# Binding an exposed hydrophobic patch on an S1 domain

The site on this S1 motif domain-containing protein poses a mixed chemical problem. Exposed phenylalanines and a leucine lie near charged side chains, so a binder must cover a greasy surface while leaving polar groups with partners or water.

The target sequence is: MTERRAEDASRDLVAAYKCRFMADHVGEEFEGMVSGVTAFGLFITLDQGLVDGLIHVSSLKNDYYHYDPVMQRLTAEHSQERFALGDRMMVKVVRVDVQDRKIDFELVCRV

The starting nanobody (VHH) is: EVQLVESGGGLVQAGGSLRLSCVASGINVRTSLLAWYRQPPGNERDWVATIYEDRTKYADSVKGRFTVSRDNAKNTLYLQMNSLEPEDTATYYCWDEWEKIWGQGTLVTVSS

Computed backbone of the complex, before any changes:
Amino acid sequence: MTERRAEDASRDLVAAYKCRFMADHVGEEFEGMVSGVTAFGLFITLDQGLVDGLIHVSSLKNDYYHYDPVMQRLTAEHSQERFALGDRMMVKVVRVDVQDRKIDFELVCRV
Amino acid sequence: EVQLVESGGGLVQAGGSLRLSCVASGINVRTSLLAWYRQPPGNERDWVATIYEDRTKYADSVKGRFTVSRDNAKNTLYLQMNSLEPEDTATYYCWDEWEKIWGQGTLVTVSS
């Protein structure tokens, strides 16, 4: 029990540190991979598991994005551009909410 | 510890309405990326709706009949289900996309 509380506290400190680190790097670009697909965007895990963040669909091209939860894919209605699990990309840090430990990215380019 | 607890399920006649609740603790519903899923008997979980900030999206099968909303003061997510059909019979779950946490589910049964 005590070990698990210590592990949880250690994990929280690491997550808080990573988030505060990223807050100093707003505007910087990093490479990562799509680790999750949702109706409103893409979760990106930066290389070496540094942090996770969200690309919101509104920051992608001005298009309607169809969400396929089975295939874990977003598809643009007009451009037909697809985003799926495992896609690699460069992202830019655009906002960090240190209190909630949430990081917003925007897409720079596909890799 | 993050917890999501669904309630409000029950038996309802086709054409009827029901409102489900998902009470959250350990997260702030206002800033969370939250979804409703459902699992029909003997089938996989299907996406129903997602809410993030002031935006919502719905699966085609429920669009126009279901409305997702939240009450930030009660830290609660809602699913208003209208014009229910027997095909809506399922266990309904709320889901937090960031935390990757499911609730325990609430059963909705729609009879003919």

Every structure, gain, loss and neutral effect described here is a computational estimate, not a measurement. Numbering runs sequentially along each chain. Each trial edits the best design so far, called the template.

At the start, the binder's L33 in CDR1 and T50, Y52, R55 and K57 in CDR2 gather around target F40. In CDR3, E97 and W98 cover target F43, while framework W47 rests on target A39, Y67 and P69.

## The strand surface at target T38 and F43

In our computed comparison, T31S/E97F is predicted to weaken binding. Binder T31 only grazes target K102, whereas S31 hydrogen-bonds to target D100 and K102. F97 lies on target T38 and F43, as the glutamate does. Elsewhere, binder W98 reaches target I103 and binder K100 pairs with target D52, but L33 leaves target F40 and T50 leaves target A39. The lost packing may outweigh the gains.

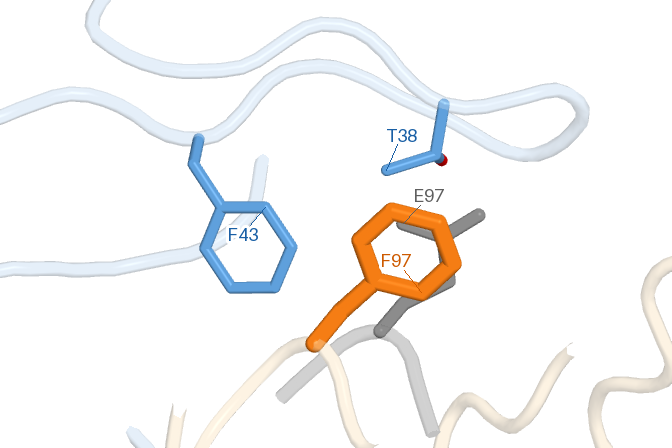
E97F is shown beside target T38 and F43, with the old side chain gray, the new one orange and the target's residues blue. The close-ups each come from a single predicted structure, whose polar contacts are dashed; the text goes by what most predictions agree on, which may be fewer bonds.

## CDR2 and the target's F40 loop

If we introduce T50M/Y52K, we expect much looser binding. In the template, T50 touches target A39 and F40, and Y52 sits against target F40 and H56. The variant cannot be placed reliably. Plausibly, methionine crowds the loop, or lysine is a poor substitute for a ring.

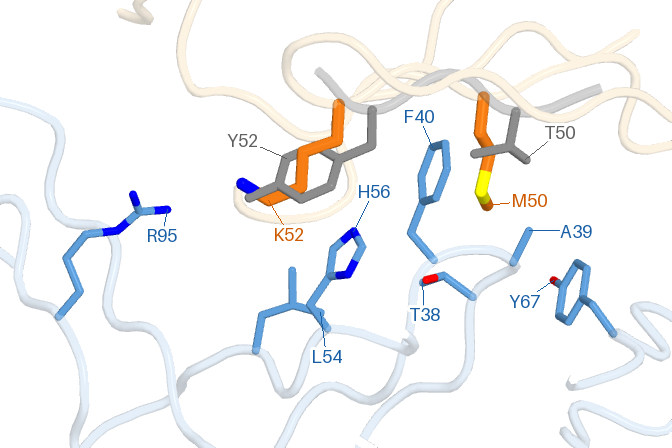
T50M/Y52K is shown among target residues including A39, F40 and H56.

Set R55Y/T56W against the template, and the variant is predicted to bind far more weakly. Y55 keeps the arginine's contact with target F40 and adds target H56, while binder position 56 hardly reaches F40 with either side chain. Binder L33 loses its contact with that ring, but the contacts do not explain so large a drop.

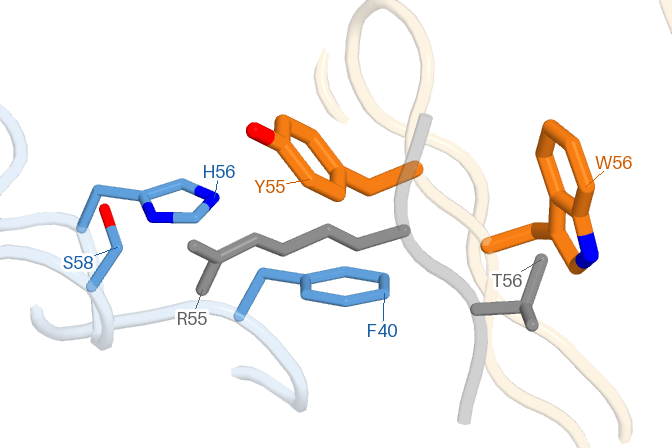
R55Y/T56W is shown with target F40, H56 and S58.

Modelled binding after Y52H remains comparable, so the template stays. Histidine keeps the tyrosine's packing against target F40 and H56 and adds a hydrogen bond to H56, and binder W98 picks up target I103. A smaller ring seems sufficient here. The new bond may do little more than replace one with water.

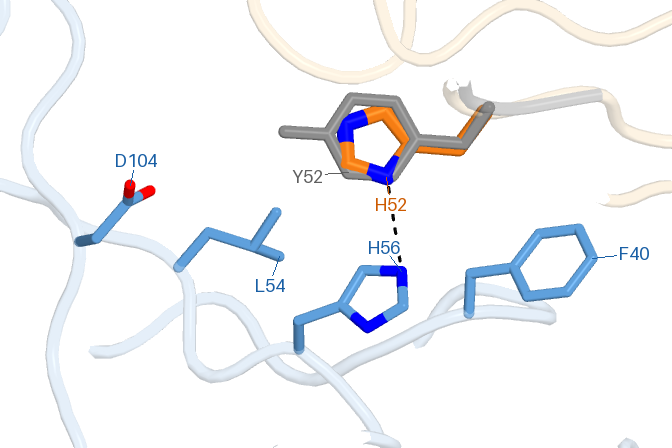
Y52H is shown with target F40, L54, H56 and D104.

By our calculations, S32R/R55L should weaken binding. Binder S32 scarcely meets target K102, while R32 hydrogen-bonds to the backbone of target D100 but brings its positive charge near target R101. L55 still touches target F40. Repulsion is a reasonable suspect, although the two edits cannot be separated.

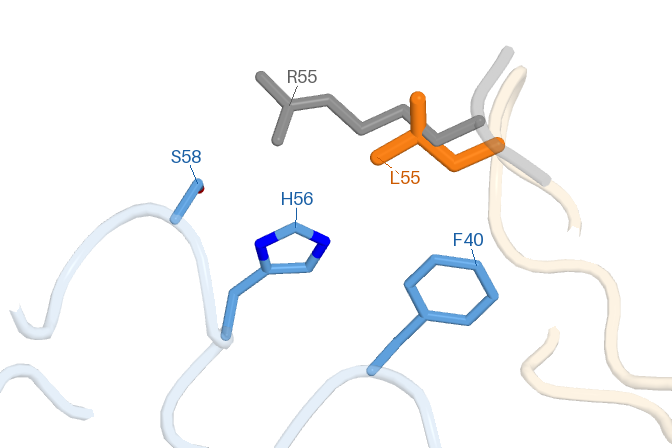
R55L is shown with target F40, H56 and S58.

If we make K57F, the prediction is much looser binding. Binder K57 hydrogen-bonds to the backbone of target A39 and Y65 and lies along target A39, F40 and Y64. With phenylalanine, no dependable binding arrangement emerges. A rigid ring cannot donate those bonds and may fit poorly where a slender chain lies.

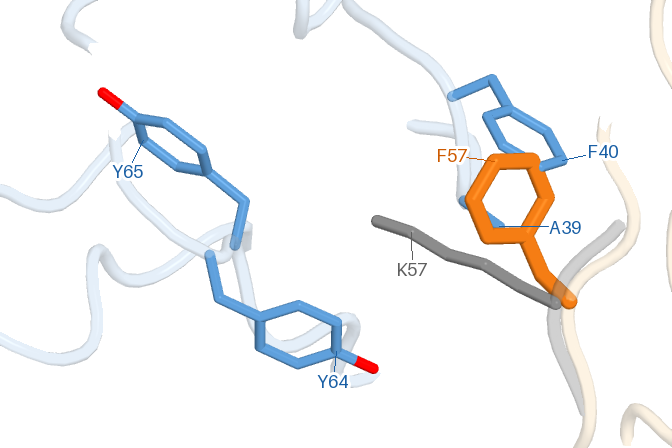
K57F is laid onto the earlier design's pose, beside target A39, F40, Y64 and Y65.

## CDR2 and CDR3 across both phenylalanines

Compared with the template, T56S/E97M is computed to bind far more weakly. Binder T56 is marginal to target F40, while E97 rests on target T38 and F43. That makes position 97 the likelier cause, but the variant's placement is too uncertain to tell.

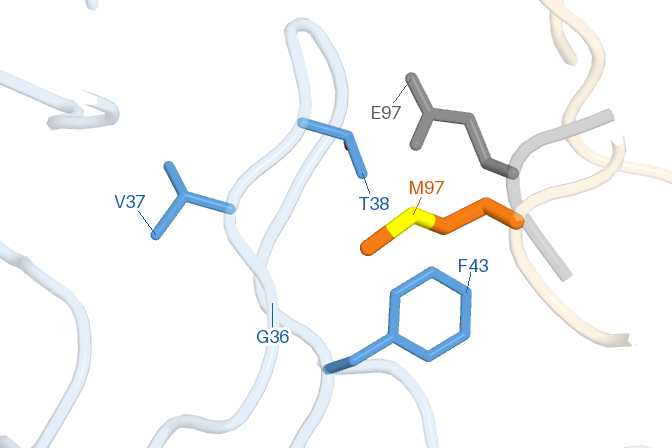
E97M is shown with target G36, V37, T38 and F43.

Predicted binding after Y52H/E97Y improves, and this variant becomes the template. H52 stays on target F40, and Y97 takes over the contacts with target T38 and F43. Binder W98 gains target I103, and binder K100 forms a salt bridge with target D52. Meanwhile, T50 loses target A39, and K57 loses its bond to target Y65.

Since Y52H alone is neutral, E97Y probably supplies the gain, at least alongside H52. A ring may cover target F43 better than a carboxylate does. The earlier F97 variant fares worse, however, so the hydroxyl or the accompanying edit must also matter.

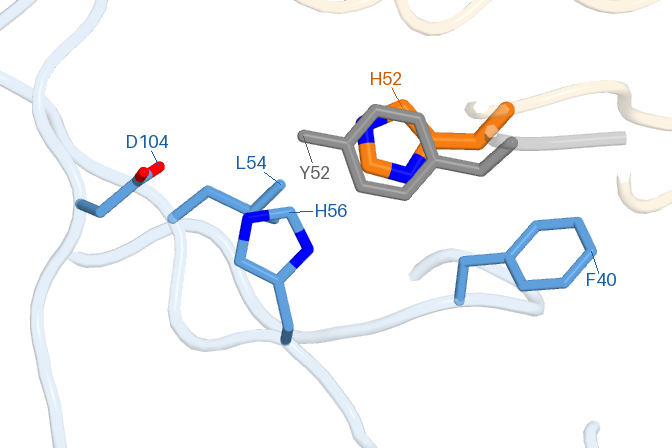
Y52H is shown near target F40, L54, H56 and D104.

In the calculations, T31Q/K57V is predicted to weaken binding greatly. In this template, T31 touches and hydrogen-bonds to target D100, whereas Q31 bonds through its backbone to target K102. V57 keeps the packing on target A39 and F40 but loses the lysine's bond to A39. Binder L33 also leaves target T38 and L54. Any of these losses could contribute.

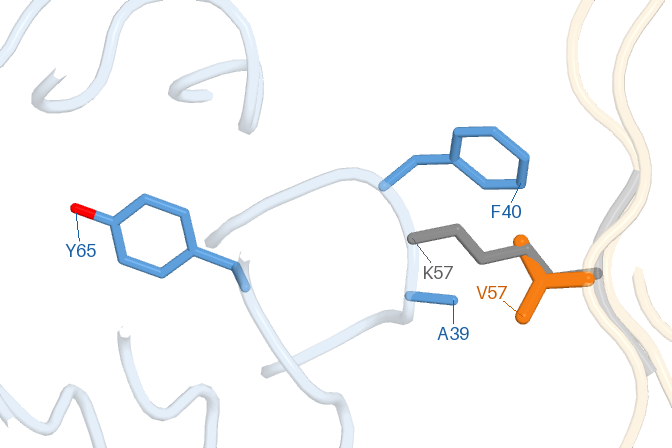
K57V is shown with target A39, F40 and Y65.

If we introduce N28R/W98D, we expect far looser binding. Binder N28 only brushes target D100, but W98 spreads across target F43, G53, L54, K102 and I103. The variant has no trustworthy modelled complex. Replacing that broad ring with a small, charged aspartate is the likelier problem.

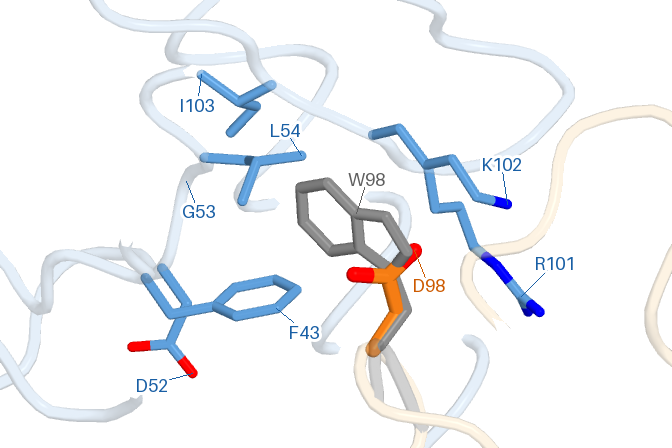
W98D is laid onto the earlier design's pose, near target residues including F43, L54, K102 and I103.

So, R55E versus the template: the variant is predicted to bind tighter, and it is carried forward. Both side chains lean on target F40, and binder L33 loses target L54, so the contacts do not explain the gain. Negative charge may suit the surroundings better, although no new salt bridge appears.

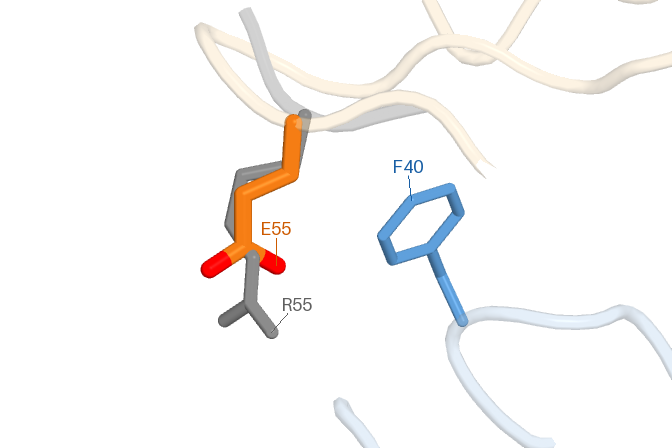
R55E is shown beside target F40.

Computed binding after E55T/Y97F deteriorates sharply. T55 still meets target F40, F97 still covers target T38 and F43, and binder L33 regains target L54. Packing therefore offers no explanation. The edits remove a negative charge and the tyrosine hydroxyl, and either or both may matter.

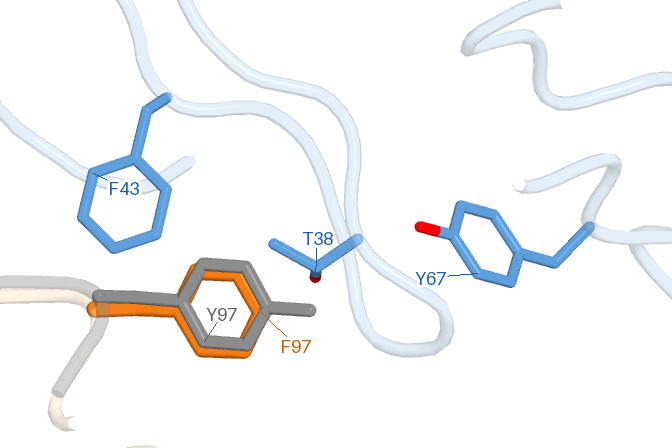
Y97F is shown with target T38, F43 and Y67.

## CDR1, CDR3 and the charged rim

Our calculations predict that S32Y/K100Y weakens binding. Unlike the serine, Y32 lies against target D100 and K102 and hydrogen-bonds to the D100 backbone. However, binder Y100 hardly reaches target D52, with which the lysine forms a salt bridge. The lost charge pair may be worth more than the new contacts.

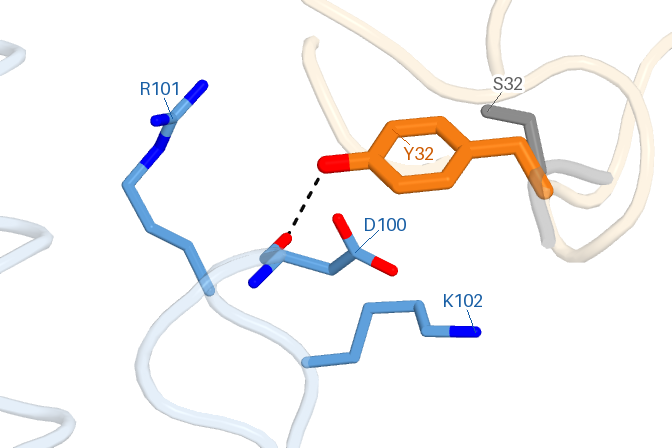
S32Y is shown with target D100, R101 and K102.

If we introduce N28T/S32T/L33M, we see tighter predicted binding, and all three edits enter the template. T28 gives up a faint contact with target D100, and T32 remains marginal to target K102. M33 keeps target T38 and F43 but trades F40 for L54. Binder H52 loses a hydrogen bond to target H56 that comes and goes between models. Flexible methionine may fit the strand surface better, but no variant isolates it.

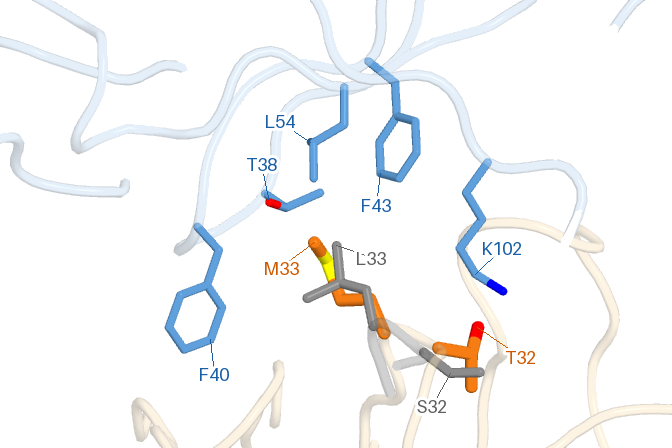
L33M and S32T are shown with target T38, F40, F43, L54 and K102.

Against the template, Y97S/K100F is expected to bind much more weakly, and its position on the target is unresolved. Serine is probably too small to replace Y97 over target T38 and F43. Phenylalanine cannot preserve the salt bridge from binder K100 to target D52. Both losses may count.

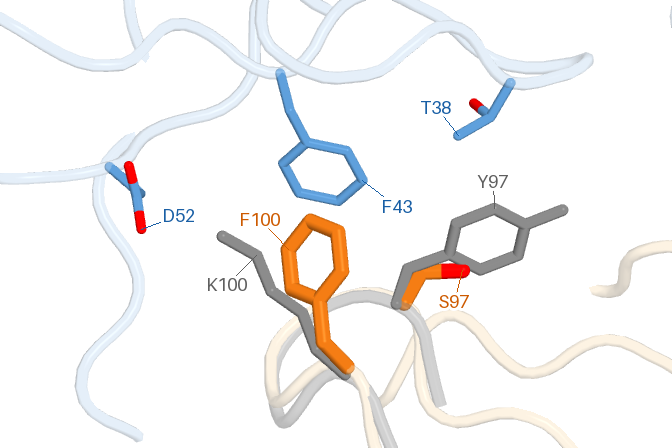
Y97S/K100F is shown with target T38, F43 and D52.

## The backbone of target A39

Modelled binding after K57I/K100H deteriorates greatly. I57 retains the packing on target A39 and F40 without the lysine's backbone hydrogen bond. Binder H100 has only a glancing contact with target D52 in place of the salt bridge. This suggests that packing alone cannot make up for these polar links.

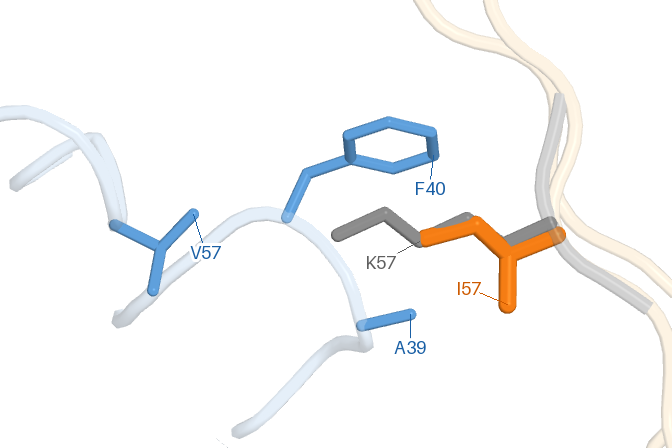
K57I is shown with target A39, F40 and V57.

In our computed comparison, T50F/K57R is predicted to weaken binding severely. In the template, T50 and K57 both meet target F40, and K57 bonds to the backbone of target A39. No reliable complex emerges for the variant. Arginine can still donate hydrogen bonds, so crowding by the larger side chains is a plausible cause.

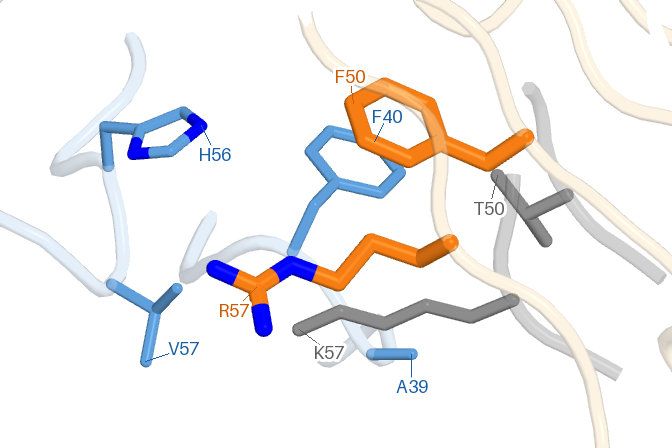
T50F/K57R is shown with target A39, F40, H56 and V57.

If we make R30E/K57E/W98Y, we expect looser binding. Binder position 30 has no lasting target contact before or after. E57 stays against target A39 and F40 but loses the backbone bond, and Y98 keeps target F43 and K102 while giving up G53, L54 and I103. A new hydrogen bond from binder E55 to target H56 apparently does not compensate.

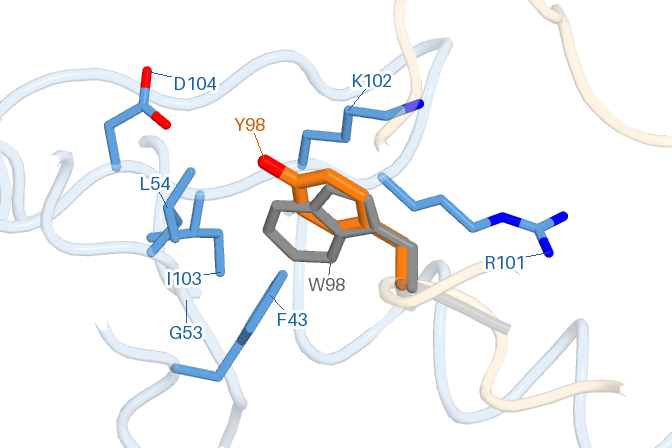
W98Y is shown with target residues including F43, G53, L54, K102 and I103.

## The whole interface

The best design carries N28T/S32T/L33M/Y52H/R55E/E97Y. It is predicted to bind far better than the start, and its interface is modelled with confidence.

Its sequence is: EVQLVESGGGLVQAGGSLRLSCVASGITVRTTMLAWYRQPPGNERDWVATIHEDETKYADSVKGRFTVSRDNAKNTLYLQMNSLEPEDTATYYCWDYWEKIWGQGTLVTVSS

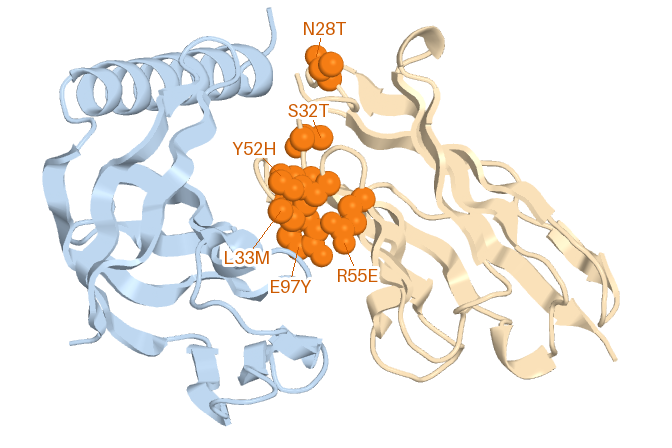
The final complex is shown with the target pale blue, the binder pale orange and the side chains that differ from the start as orange spheres.

The predictions favor broad, largely nonpolar side chains over target F43 and its neighbors: tryptophan at binder position 98, tyrosine at 97 and, less certainly, methionine at 33. Around target F40, they favor a small threonine at binder position 50, a histidine or tyrosine ring at 52 and glutamate at 55. Framework W47, never edited, covers target A39, Y67 and P69.

Polar links surround this core. Binder K57 bonds to the backbone of target A39, binder K100 pairs with target D52, and the unedited binder E99 pairs with target R101. Every variant that replaces binder T50, K57, W98 or K100 is predicted to bind worse, although only K57 is tested alone. The predictions therefore favor keeping both lysines, and avoiding extra bulk at binder position 50, a smaller side chain at 98, or new rim contacts that cost an existing salt bridge.